# Reading Side-Chain Edits in a Minibinder for a ComK Family Protein

Target, a ComK family protein from an Acholeplasmataceae bacterium: MIKYIINTPYGSKIIKQGEIVESKLNNLSIIKRLCLQNLFTYEGYLKAVTKIFNVKHNIPVYINKDNLFIPIKRVREYDNIWINYQTVLTFYETNSKTTIVFNDYEKIIINLKYNLFNRRVELLNRIVKYQKTSKNTPFLNLKP

Starting binder, a 70-residue minibinder: QEVYSLSELEEIVKILQEILKKLHEVLEEIKESENPDEEKIRFIEEQIKQVEKEIIKYARQVKERRLEEQ

Backbone model:
């Protein structure tokens, strides 16, 4: 399972539990590919989330149960990191930044304030709840 | 038997995260003062380490409990 994806000069590194995979695609291209593999486009997803949740920037991407990605910076920034929230055990503040602890107990410090990361986690949770409700109850199933 | 419910465990983690945030704020204020008290800095840094350990401990219990309740 992917933990996080960082850019490199020649593509990206995909950090998994116990393994690092190098790719010629940058980290945003990896996210776009995962979206297509799940039968939707990243751009269409952003447009829908922006409209439904009235948000504009740094939007988390819910792809499937194993792939829930949170960007720490603008998605086109070289130094953006995509964090797979499914692999996060916990997170907490460290000197005006955020420490992320993964399920394998590895830690990274990201250059994003704790309150800002937490807001993105909250938005991701809202997106997940919305998607589950929309798939199971289209519009006329008002009573089970 | 477990002592805490899942919702109680989740609240404990949330409270500990808030405490840790406050500890870092106090530490920053002391370090930025004109004559920083090194003993107080060291004490707060030790409290930070202890709270981090507690966050990880209870976060693990939350995860284990969620897997059991699937």
């Amino acid at each position: 399972m992917i933990k996080y994806i960082i850019n490199t000069p020649y593509g990206s590194k995909i950090i998994k539990q116990g393994e690092i995979v190098e790719s010629k695609l940058n980290n945003l291209s990896i996210i776009k590919r995962l979206c297509l593999q799940n039968l939707f486009t990243y751009e269409g997803y952003l447009k829908a989330v922006t409209k439904i949740f009235n948000v504009k920037h740094n939007i988390p991407v819910y792809i499937n149960k194993d792939n829930l990605f949170i960007p720490i910076k603008r998605v086109r920034e070289y130094d953006n990191i995509w964090i797979n929230y499914q692999t996060v055990l916990t997170f907490y503040e460290t000197n005006s930044k955020t420490t992320i602890v993964f399920n394998d107990y590895e830690k990274i410090i990201i250059n994003l304030k704790y309150n800002l990361f937490n807001r993105r986690v909250e938005l991701l949770n809202r997106i997940v709840k919305y998607q589950k409700t929309s798939k199971n109850t289209p519009f006329l199933n008002l009573k089970p | 038997q477990e002592v805490y419910s899942l919702s109680e465990l989740e609240e404990i983690v949330k409270i500990l995260q808030e405490i840790l945030k406050k500890l870092h704020e106090v530490l920053e204020e002391i370090k930025e003062s004109e004559n920083p008290d090194e003993e107080k800095i060291r004490f707060i840094e030790e409290q930070i380490k202890q709270v981090e350990k507690e966050i990880i401990k209870y976060a693990r219990q939350v995860k284990e409990r969620r897997l059991e309740e699937q």

The structures here are computed models, and every verdict on binding comes from a predicted score for the interface, not from a measurement.

## Step 1: E52K and A59S

Would E52K and A59S, both on the binder's helix 2, help or hurt the interaction with the target?

Result: Hurt, by prediction; the parent sequence stays as it was. In the parent, E52 lies against the target's Y92, and A59 sits on L89 and T90. The model finds no trustworthy placement for the variant, so its new contacts cannot be read. E52K reverses a charge and A59S adds a polar group to a small nonpolar contact. Either could be costly, and the pair cannot be separated.

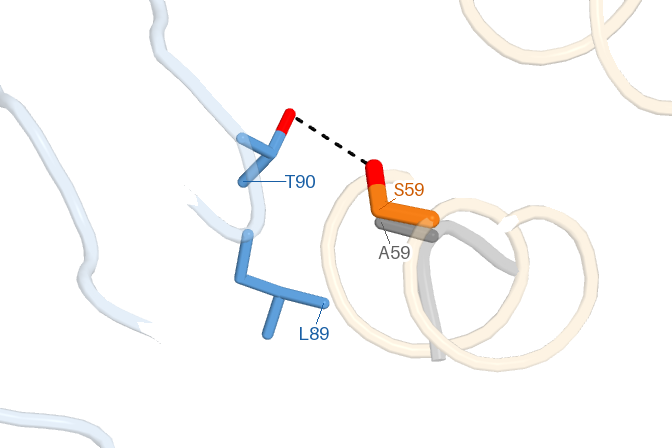
Close-up of A59S near the target's L89 and T90, with the old side chain in gray, the new one in orange and the target's residues in blue. Dashes in these pictures mark polar contacts in a single prediction; a bond that most other predictions lack is treated as absent in the text.

## Step 2: I56P

Tell me whether I56P, on the binder's helix 2, leaves the binder binding the target better or worse than the parent sequence.

Result: Worse, by prediction, and the edit is dropped. I56 packs its nonpolar side chain against the target's Y105. With proline there, the modelled complex is no longer reliable. The likely reason is that proline fits poorly inside a helix, so the edit may disturb the helix as well as remove the isoleucine. As the only edit, it carries the whole predicted loss.

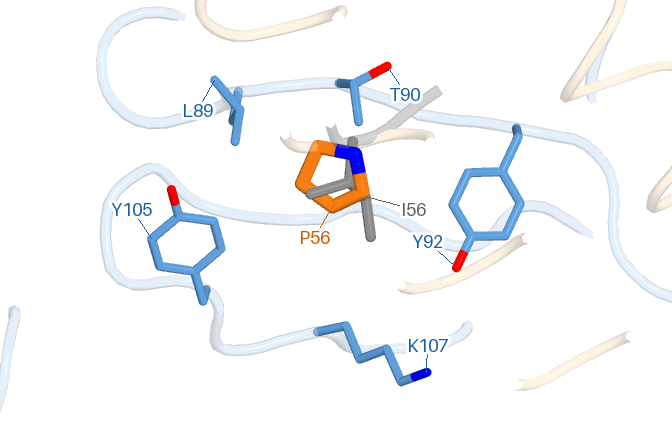
Close-up of I56P, with the target's L89, T90, Y92, Y105 and K107 drawn.

## Step 3: Q17P

Classify the effect of Q17P, on the binder's helix 1, on binding to the target as increased, decreased, or unchanged.

Result: Decreased, by prediction; the parent sequence is kept. Q17 uses its side chain to hydrogen-bond to the backbone of the target's F91. Proline's side chain cannot make that bond, and proline is also a poor helix residue. Both probably count, though the variant has no dependable pose in which to check.

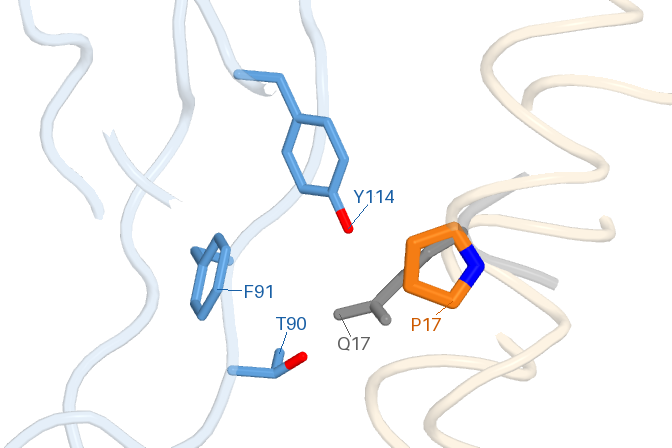
Close-up of Q17P, with the target's T90, F91 and Y114 drawn.

## Step 4: K21A, H24L and R65K

Can you tell me whether K21A and H24L on helix 1, together with R65K on helix 2, improve or worsen binding to the target?

Result: They worsen it, by prediction, and none is carried forward. K21 packs on the target's E93. H24 touches E93 and T94 and hydrogen-bonds to the backbone of E93 and N95. R65 has no steady contact with the target. The variant's pose is uncertain. K21A removes a positive charge beside an acidic residue, a plausible cost, but the three edits came together and none can be singled out.

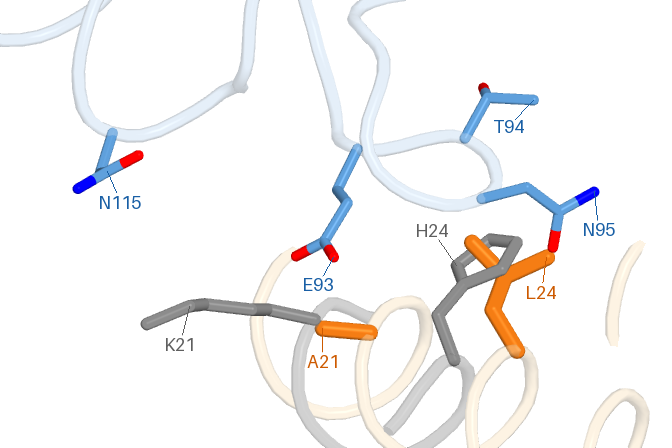
Close-up of H24L and K21A, with the target's E93, T94, N95 and N115 drawn.

## Step 5: V13F and A59L

Would V13F on the binder's helix 1 and A59L on helix 2 help or hurt the interaction with the target?

Result: Hurt, and by a large predicted margin; the parent sequence stands. V13 only grazes the target's T90, while A59 sits on L89 and T90. Both edits put a bulkier side chain near the same strand. Crowding is a reasonable suspicion, but the model gives no reliable pose to confirm it or to show which edit matters more.

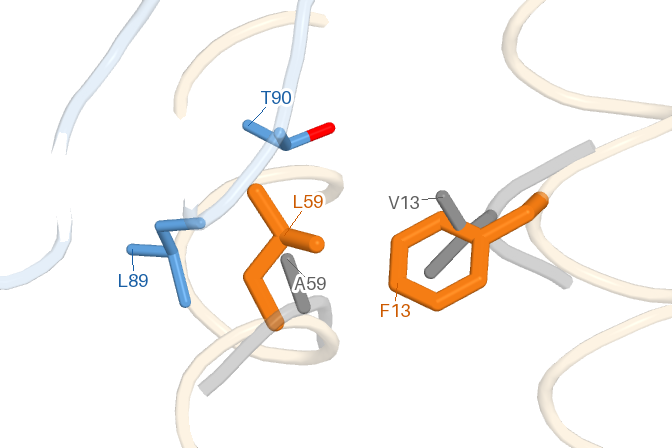
Close-up of A59L and V13F, the variant laid onto the earlier design's pose, with the target's L89 and T90 drawn.

## Step 6: I55V, R65K and E69M

Tell me whether I55V, R65K and E69M, all on the binder's helix 2, leave it binding the target better or worse than the parent sequence.

Result: Neither; predicted binding looks about equal, and the parent sequence is retained. I55 packs on the target's T90 and Y92, whereas V55 only brushes T90. Positions 65 and 69 lack steady contacts before and after. Elsewhere, Q17 now packs on Y92, K21 forms a salt bridge with E93, and E52 hydrogen-bonds to Y92. H24 loses its packing on E93 and its hydrogen bonds to the backbone of E93 and N95. These gains and losses may roughly cancel.

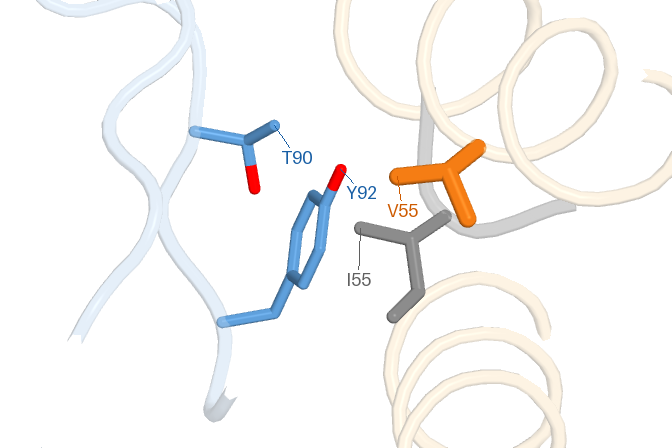
Close-up of I55V, with the target's T90 and Y92 drawn.

## Step 7: K21R, E52Y and K63N

Classify the effect of K21R on helix 1, with E52Y and K63N on helix 2, on binding to the target as increased, decreased, or unchanged.

Result: Decreased, with a large predicted loss; the parent sequence remains. K21 packs on the target's E93, E52 on Y92, and K63 on L89 and N103, with a hydrogen bond to N103. No dependable pose emerges for the variant. K21R keeps the positive charge, while the other two edits each remove a charge. That makes them the likelier suspects, but the combination does not prove it.

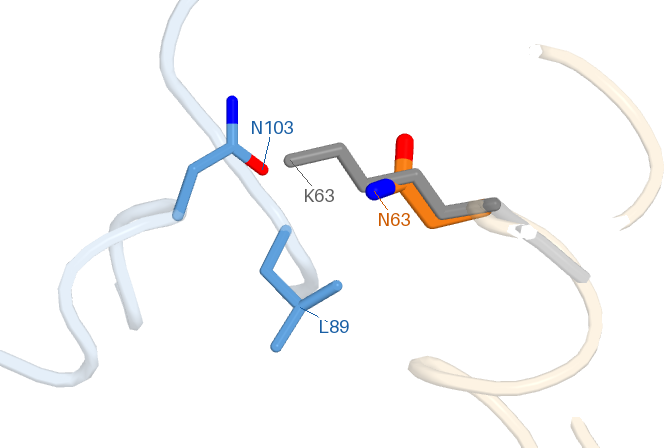
Close-up of K63N, the variant laid onto the earlier design's pose, with the target's L89 and N103 drawn.

## Step 8: Q17N and H24L

Can you tell me whether Q17N and H24L, both on the binder's helix 1, improve or worsen binding to the target?

Result: They worsen it, by prediction, and both are set aside. Q17 hydrogen-bonds to the backbone of the target's F91; H24 does the same to the backbone of E93 and N95, and also packs on E93 and T94. Asparagine is polar like glutamine but shorter, so it may not reach as well. Leucine's side chain cannot hydrogen-bond at all. How the loss divides between them is unknown, and the variant's pose is unreliable.

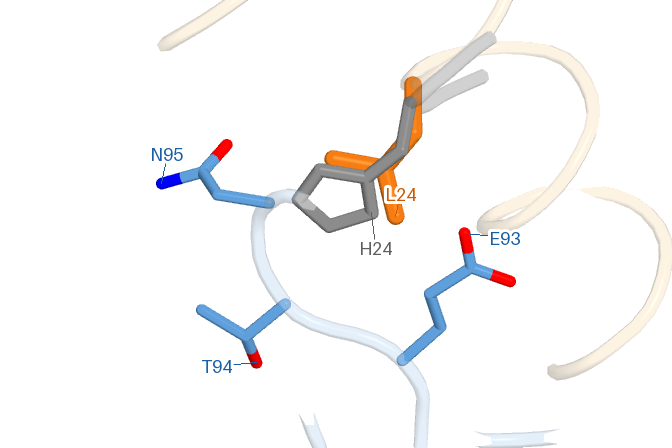
Close-up of H24L, with the target's E93, T94 and N95 drawn.

## Step 9: E52F

Would E52F, on the binder's helix 2, help or hurt the interaction with the target?

Result: Hurt, by prediction; glutamate stays in the parent sequence. E52 packs on the target's Y92, so an aromatic replacement might look attractive. Yet the model cannot place the variant with confidence. Phenylalanine lacks glutamate's negative charge and its ability to hydrogen-bond, and that loss is the probable reason. Here the edit stands alone, so the predicted loss belongs to it.

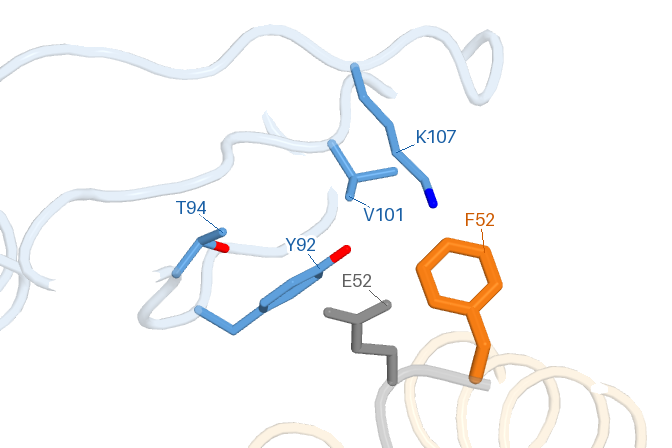
Close-up of E52F, with the target's Y92, T94, V101 and K107 drawn.

## Step 10: E52N and I56V

Tell me whether E52N and I56V, both on the binder's helix 2, leave it binding the target better or worse than the parent sequence.

Result: Worse, by a large predicted margin, so neither is kept. E52 packs on the target's Y92 and I56 on Y105. Asparagine is polar but uncharged, and valine is nonpolar but smaller than isoleucine. Losing the charge and some nonpolar bulk together may explain the drop, though the uncertain pose leaves their shares open.

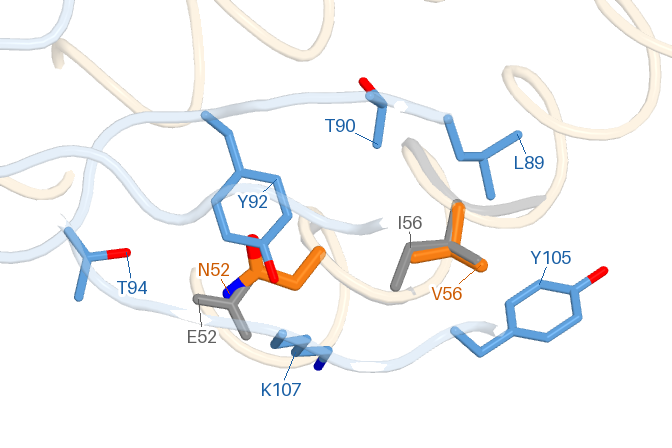
Close-up of I56V and E52N, the variant laid onto the earlier design's pose, with the target's L89, T90, Y92, T94, Y105 and K107 drawn.

## Step 11: I55A and K63F

Classify the effect of I55A and K63F, both on the binder's helix 2, on binding to the target as increased, decreased, or unchanged.

Result: Decreased, by prediction; the parent sequence is unchanged. I55 packs on the target's T90 and Y92. K63 packs on L89 and N103 and hydrogen-bonds to N103. Alanine offers less nonpolar surface, and phenylalanine's side chain cannot replace the hydrogen bond. Either loss could contribute, and no reliable pose separates them.

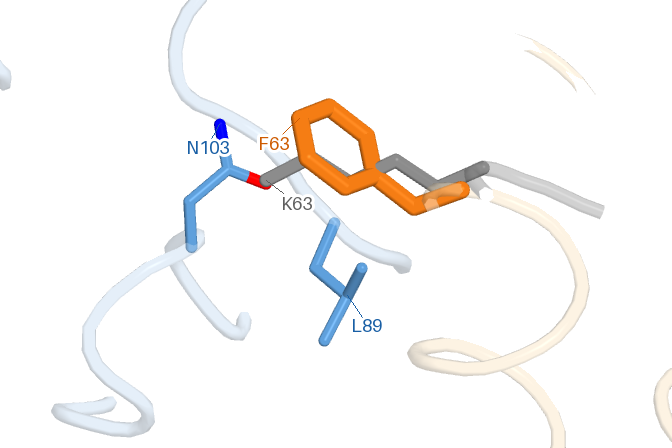
Close-up of K63F, with the target's L89 and N103 drawn.

## Step 12: Q17K and E25D

Can you tell me whether Q17K and E25D, both on the binder's helix 1, improve or worsen binding to the target?

Result: They improve it, by prediction, and both enter the new parent sequence. K17 keeps the hydrogen bond to the backbone of the target's F91 and adds one to T90. K21 gains a salt bridge with E93. On the debit side, D25 sits near the like-charged E93, H24 loses its packing on E93 and its hydrogen bond to the backbone of N95, and I55 no longer packs on T90. The added polar contacts probably outweigh this, but the two edits are not separated.

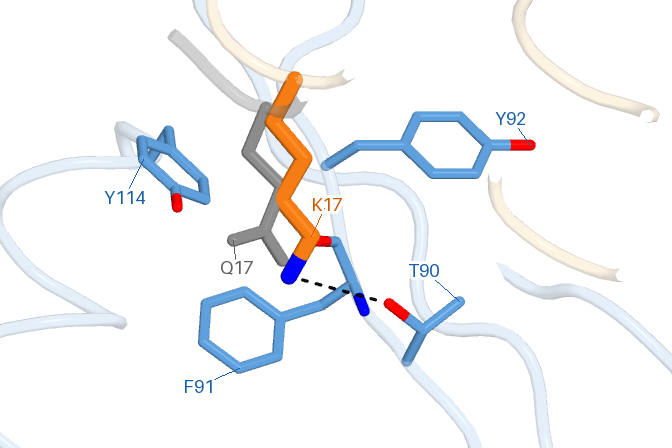
Close-up of Q17K, with the target's T90, F91, Y92 and Y114 drawn.

## Step 13: E28L, E46R and I55V

Would E28L on the binder's helix 1, with E46R and I55V on helix 2, help or hurt the interaction with the target?

Result: Help, by prediction; all three join the parent sequence. L28 packs on the target's N95, where E28 had no steady contact. R46 touches nothing steadily, and V55 trades packing on Y92 for a faint touch on T90. Elsewhere, K17 now packs on Y92, while E52 hydrogen-bonds to Y92 and forms a salt bridge with K107. K21 loses its salt bridge with E93, and H24 loses its hydrogen bonds to N95 and the backbone of E93. The new charge pairing at E52 is a plausible source of the gain, but no single edit earns the credit.

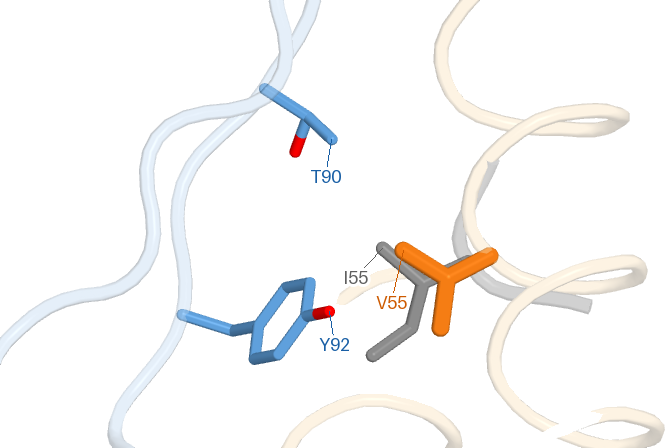
Close-up of I55V, with the target's T90 and Y92 drawn.

## Step 14: K17L, E52K and I56V

Tell me whether K17L on helix 1, with E52K and I56V on helix 2, leaves the binder binding the target better or worse than the parent sequence.

Result: Worse, with a large predicted drop; all three are rejected. K17 hydrogen-bonds to the target's T90 and to the backbone of F91, and packs on Y92. E52 bonds to Y92 and pairs with K107, and I56 packs on V101 and Y105. Leucine's side chain cannot hydrogen-bond, and a lysine at 52 would bring like charge towards K107. These are likely costs, but the edits came as a group and the pose is unreliable.

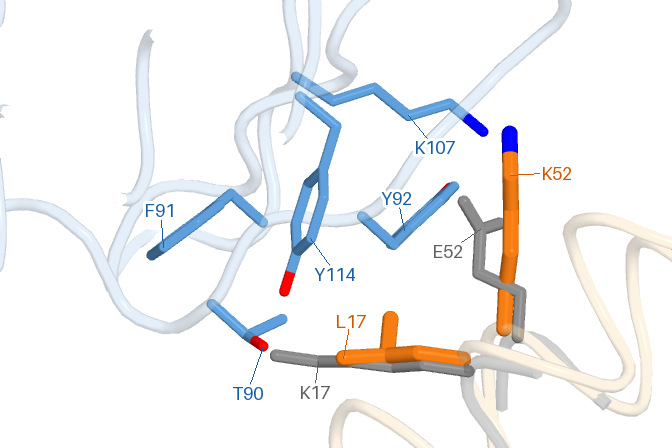
Close-up of K17L and E52K, the variant laid onto the earlier design's pose, with the target's T90, F91, Y92, K107 and Y114 drawn.

## Step 15: L28H and V55H

Classify the effect of L28H on helix 1 and V55H on helix 2 on binding to the target as increased, decreased, or unchanged.

Result: Decreased, by prediction; L28 and V55 stay. The contacts do not clearly explain this. H28 still packs on the target's N95, and H55 gains a hydrogen bond to T90 plus packing on T90 and Y92. R60 gains a hydrogen bond to the backbone of N103 but stops packing on L89, and K17 loses its hydrogen bond to T90. More contacts at an edited position need not mean a better predicted interface.

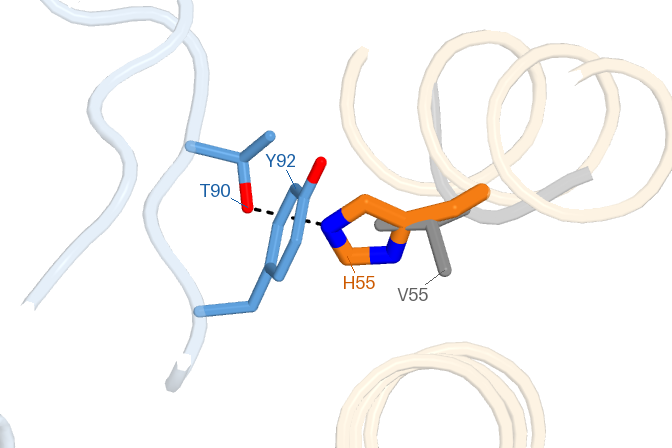
Close-up of V55H, with the target's T90 and Y92 drawn.

## Step 16: H24L

Can you tell me whether H24L, on the binder's helix 1, improves or worsens binding to the target?

Result: It improves it, by prediction, and L24 enters the parent sequence. H24 packs only on the target's T94 in this parent. L24 packs on both Y92 and T94, its own backbone hydrogen-bonds to N95, and nearby D25 gains a hydrogen bond to N95. A nonpolar side chain plausibly suits the face of Y92. The same edit sat in losing groups in steps 4 and 8, but there it had other partners, and H24 still held hydrogen bonds that it has since lost.

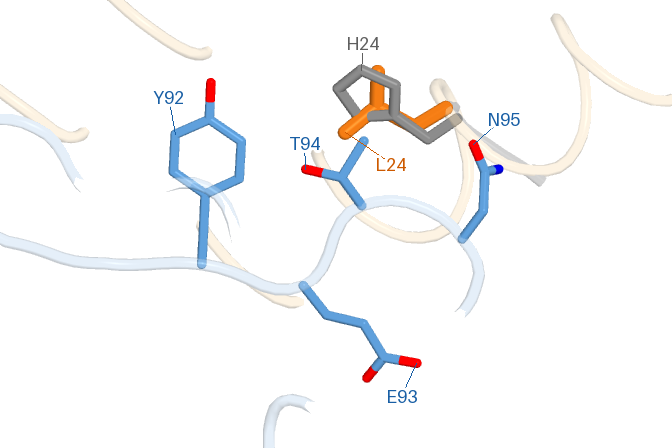
Close-up of H24L, with the target's Y92, E93, T94 and N95 drawn.

## Step 17: E34G and E69M

Would E34G, in the binder's loop, and E69M, on helix 2, help or hurt the interaction with the target?

Result: Neither, really; the prediction is about level, and the parent sequence is kept. Neither position has a steady contact with the target before or after. That absence probably explains the flat result.

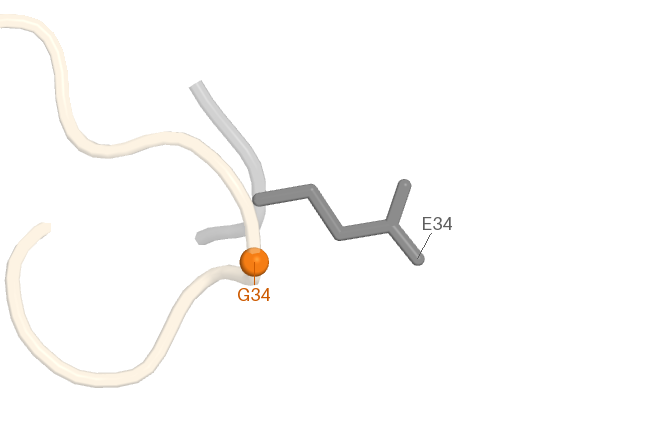
Close-up of E34G, with no target residue close enough to be drawn.

## Step 18: Q50E and E68A

Tell me whether Q50E and E68A, both on the binder's helix 2, leave it binding the target better or worse than the parent sequence.

Result: Neither; predicted binding looks about equal, and the edits are not adopted. One adds a negative charge and the other removes one, but neither side chain steadily touches the target in either version. Charge changes away from the contacts seem to matter little here.

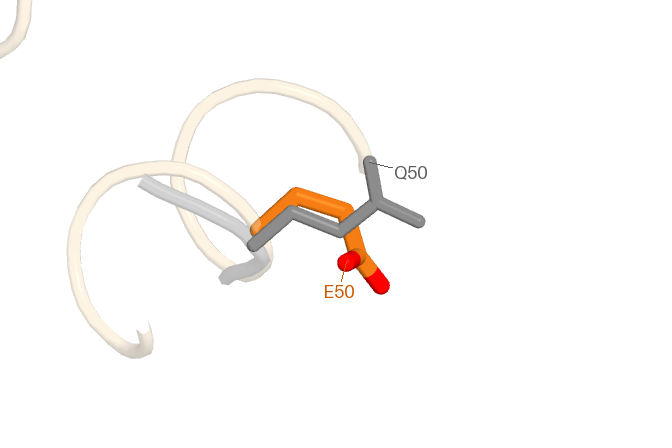
Close-up of Q50E, with no target residue close enough to be drawn.

## Step 19: E11L

Classify the effect of E11L, on the binder's helix 1, on binding to the target as increased, decreased, or unchanged.

Result: Unchanged, by prediction; E11 remains. Swapping an acid for a nonpolar residue is a large chemical change, yet position 11 has no steady target contact before or after. With no partner there, leucine probably has little to improve.

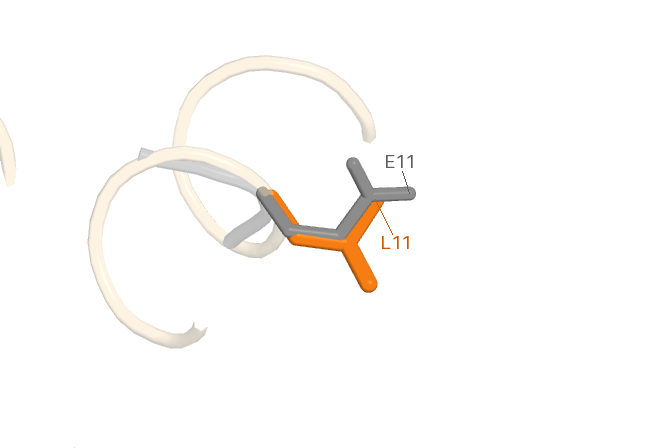
Close-up of E11L, with no target residue close enough to be drawn.

## The overall best

The best design is the parent sequence set in step 16. It carries Q17K, H24L, E25D, E28L, E46R and I55V, and its predicted binding is far better than the start's.

Final binder: QEVYSLSELEEIVKILKEILKKLLDVLLEIKESENPDEEKIRFIERQIKQVEKEVIKYARQVKERRLEEQ

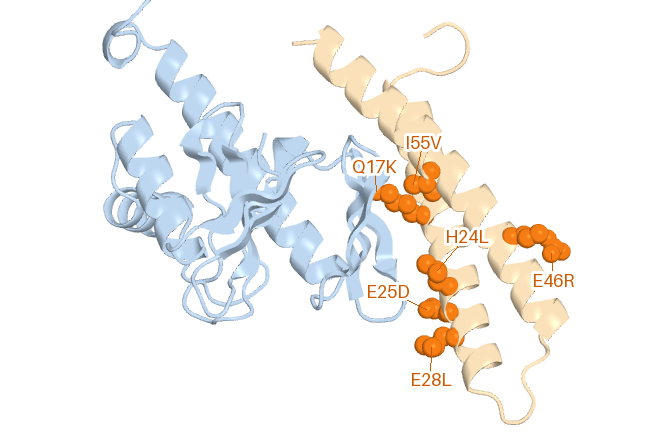
The whole final complex, with the target in pale blue, the binder in pale orange and the side chains that differ from the start as orange spheres.

## What this target wants from a binder

The predictions favor two helices laid against the target's strand residues L89 to T94, with further contacts at N95, V101, N103, Y105 and K107.

On helix 1, position 17 favors a long polar side chain that can hydrogen-bond to T90 and the backbone of F91. Lysine appears in a winning pair, proline alone is predicted to hurt, and asparagine and leucine appear only in losing groups. Position 24 favors leucine against Y92 and T94, shown by a single edit but only in the later parent. Leucine at 28 may help by packing on N95, and a positive charge at 21 suits E93; both lessons rest on grouped edits.

On helix 2, the predictions favor keeping glutamate at 52, beside Y92 and K107. Phenylalanine alone is predicted to hurt there, and lysine, tyrosine and asparagine all fall in losing groups. Position 56 favors isoleucine near V101 and Y105. Proline alone is predicted to hurt, while valine is less certain because it was never tried alone. Small A59 and the hydrogen-bonding K63 also look worth keeping, though their replacements always came with other edits. Position 55 tolerates valine.

Avoid proline within these helices, and avoid giving up the charge at 52 for an aromatic ring. Expect little from edits at positions that never touch the target.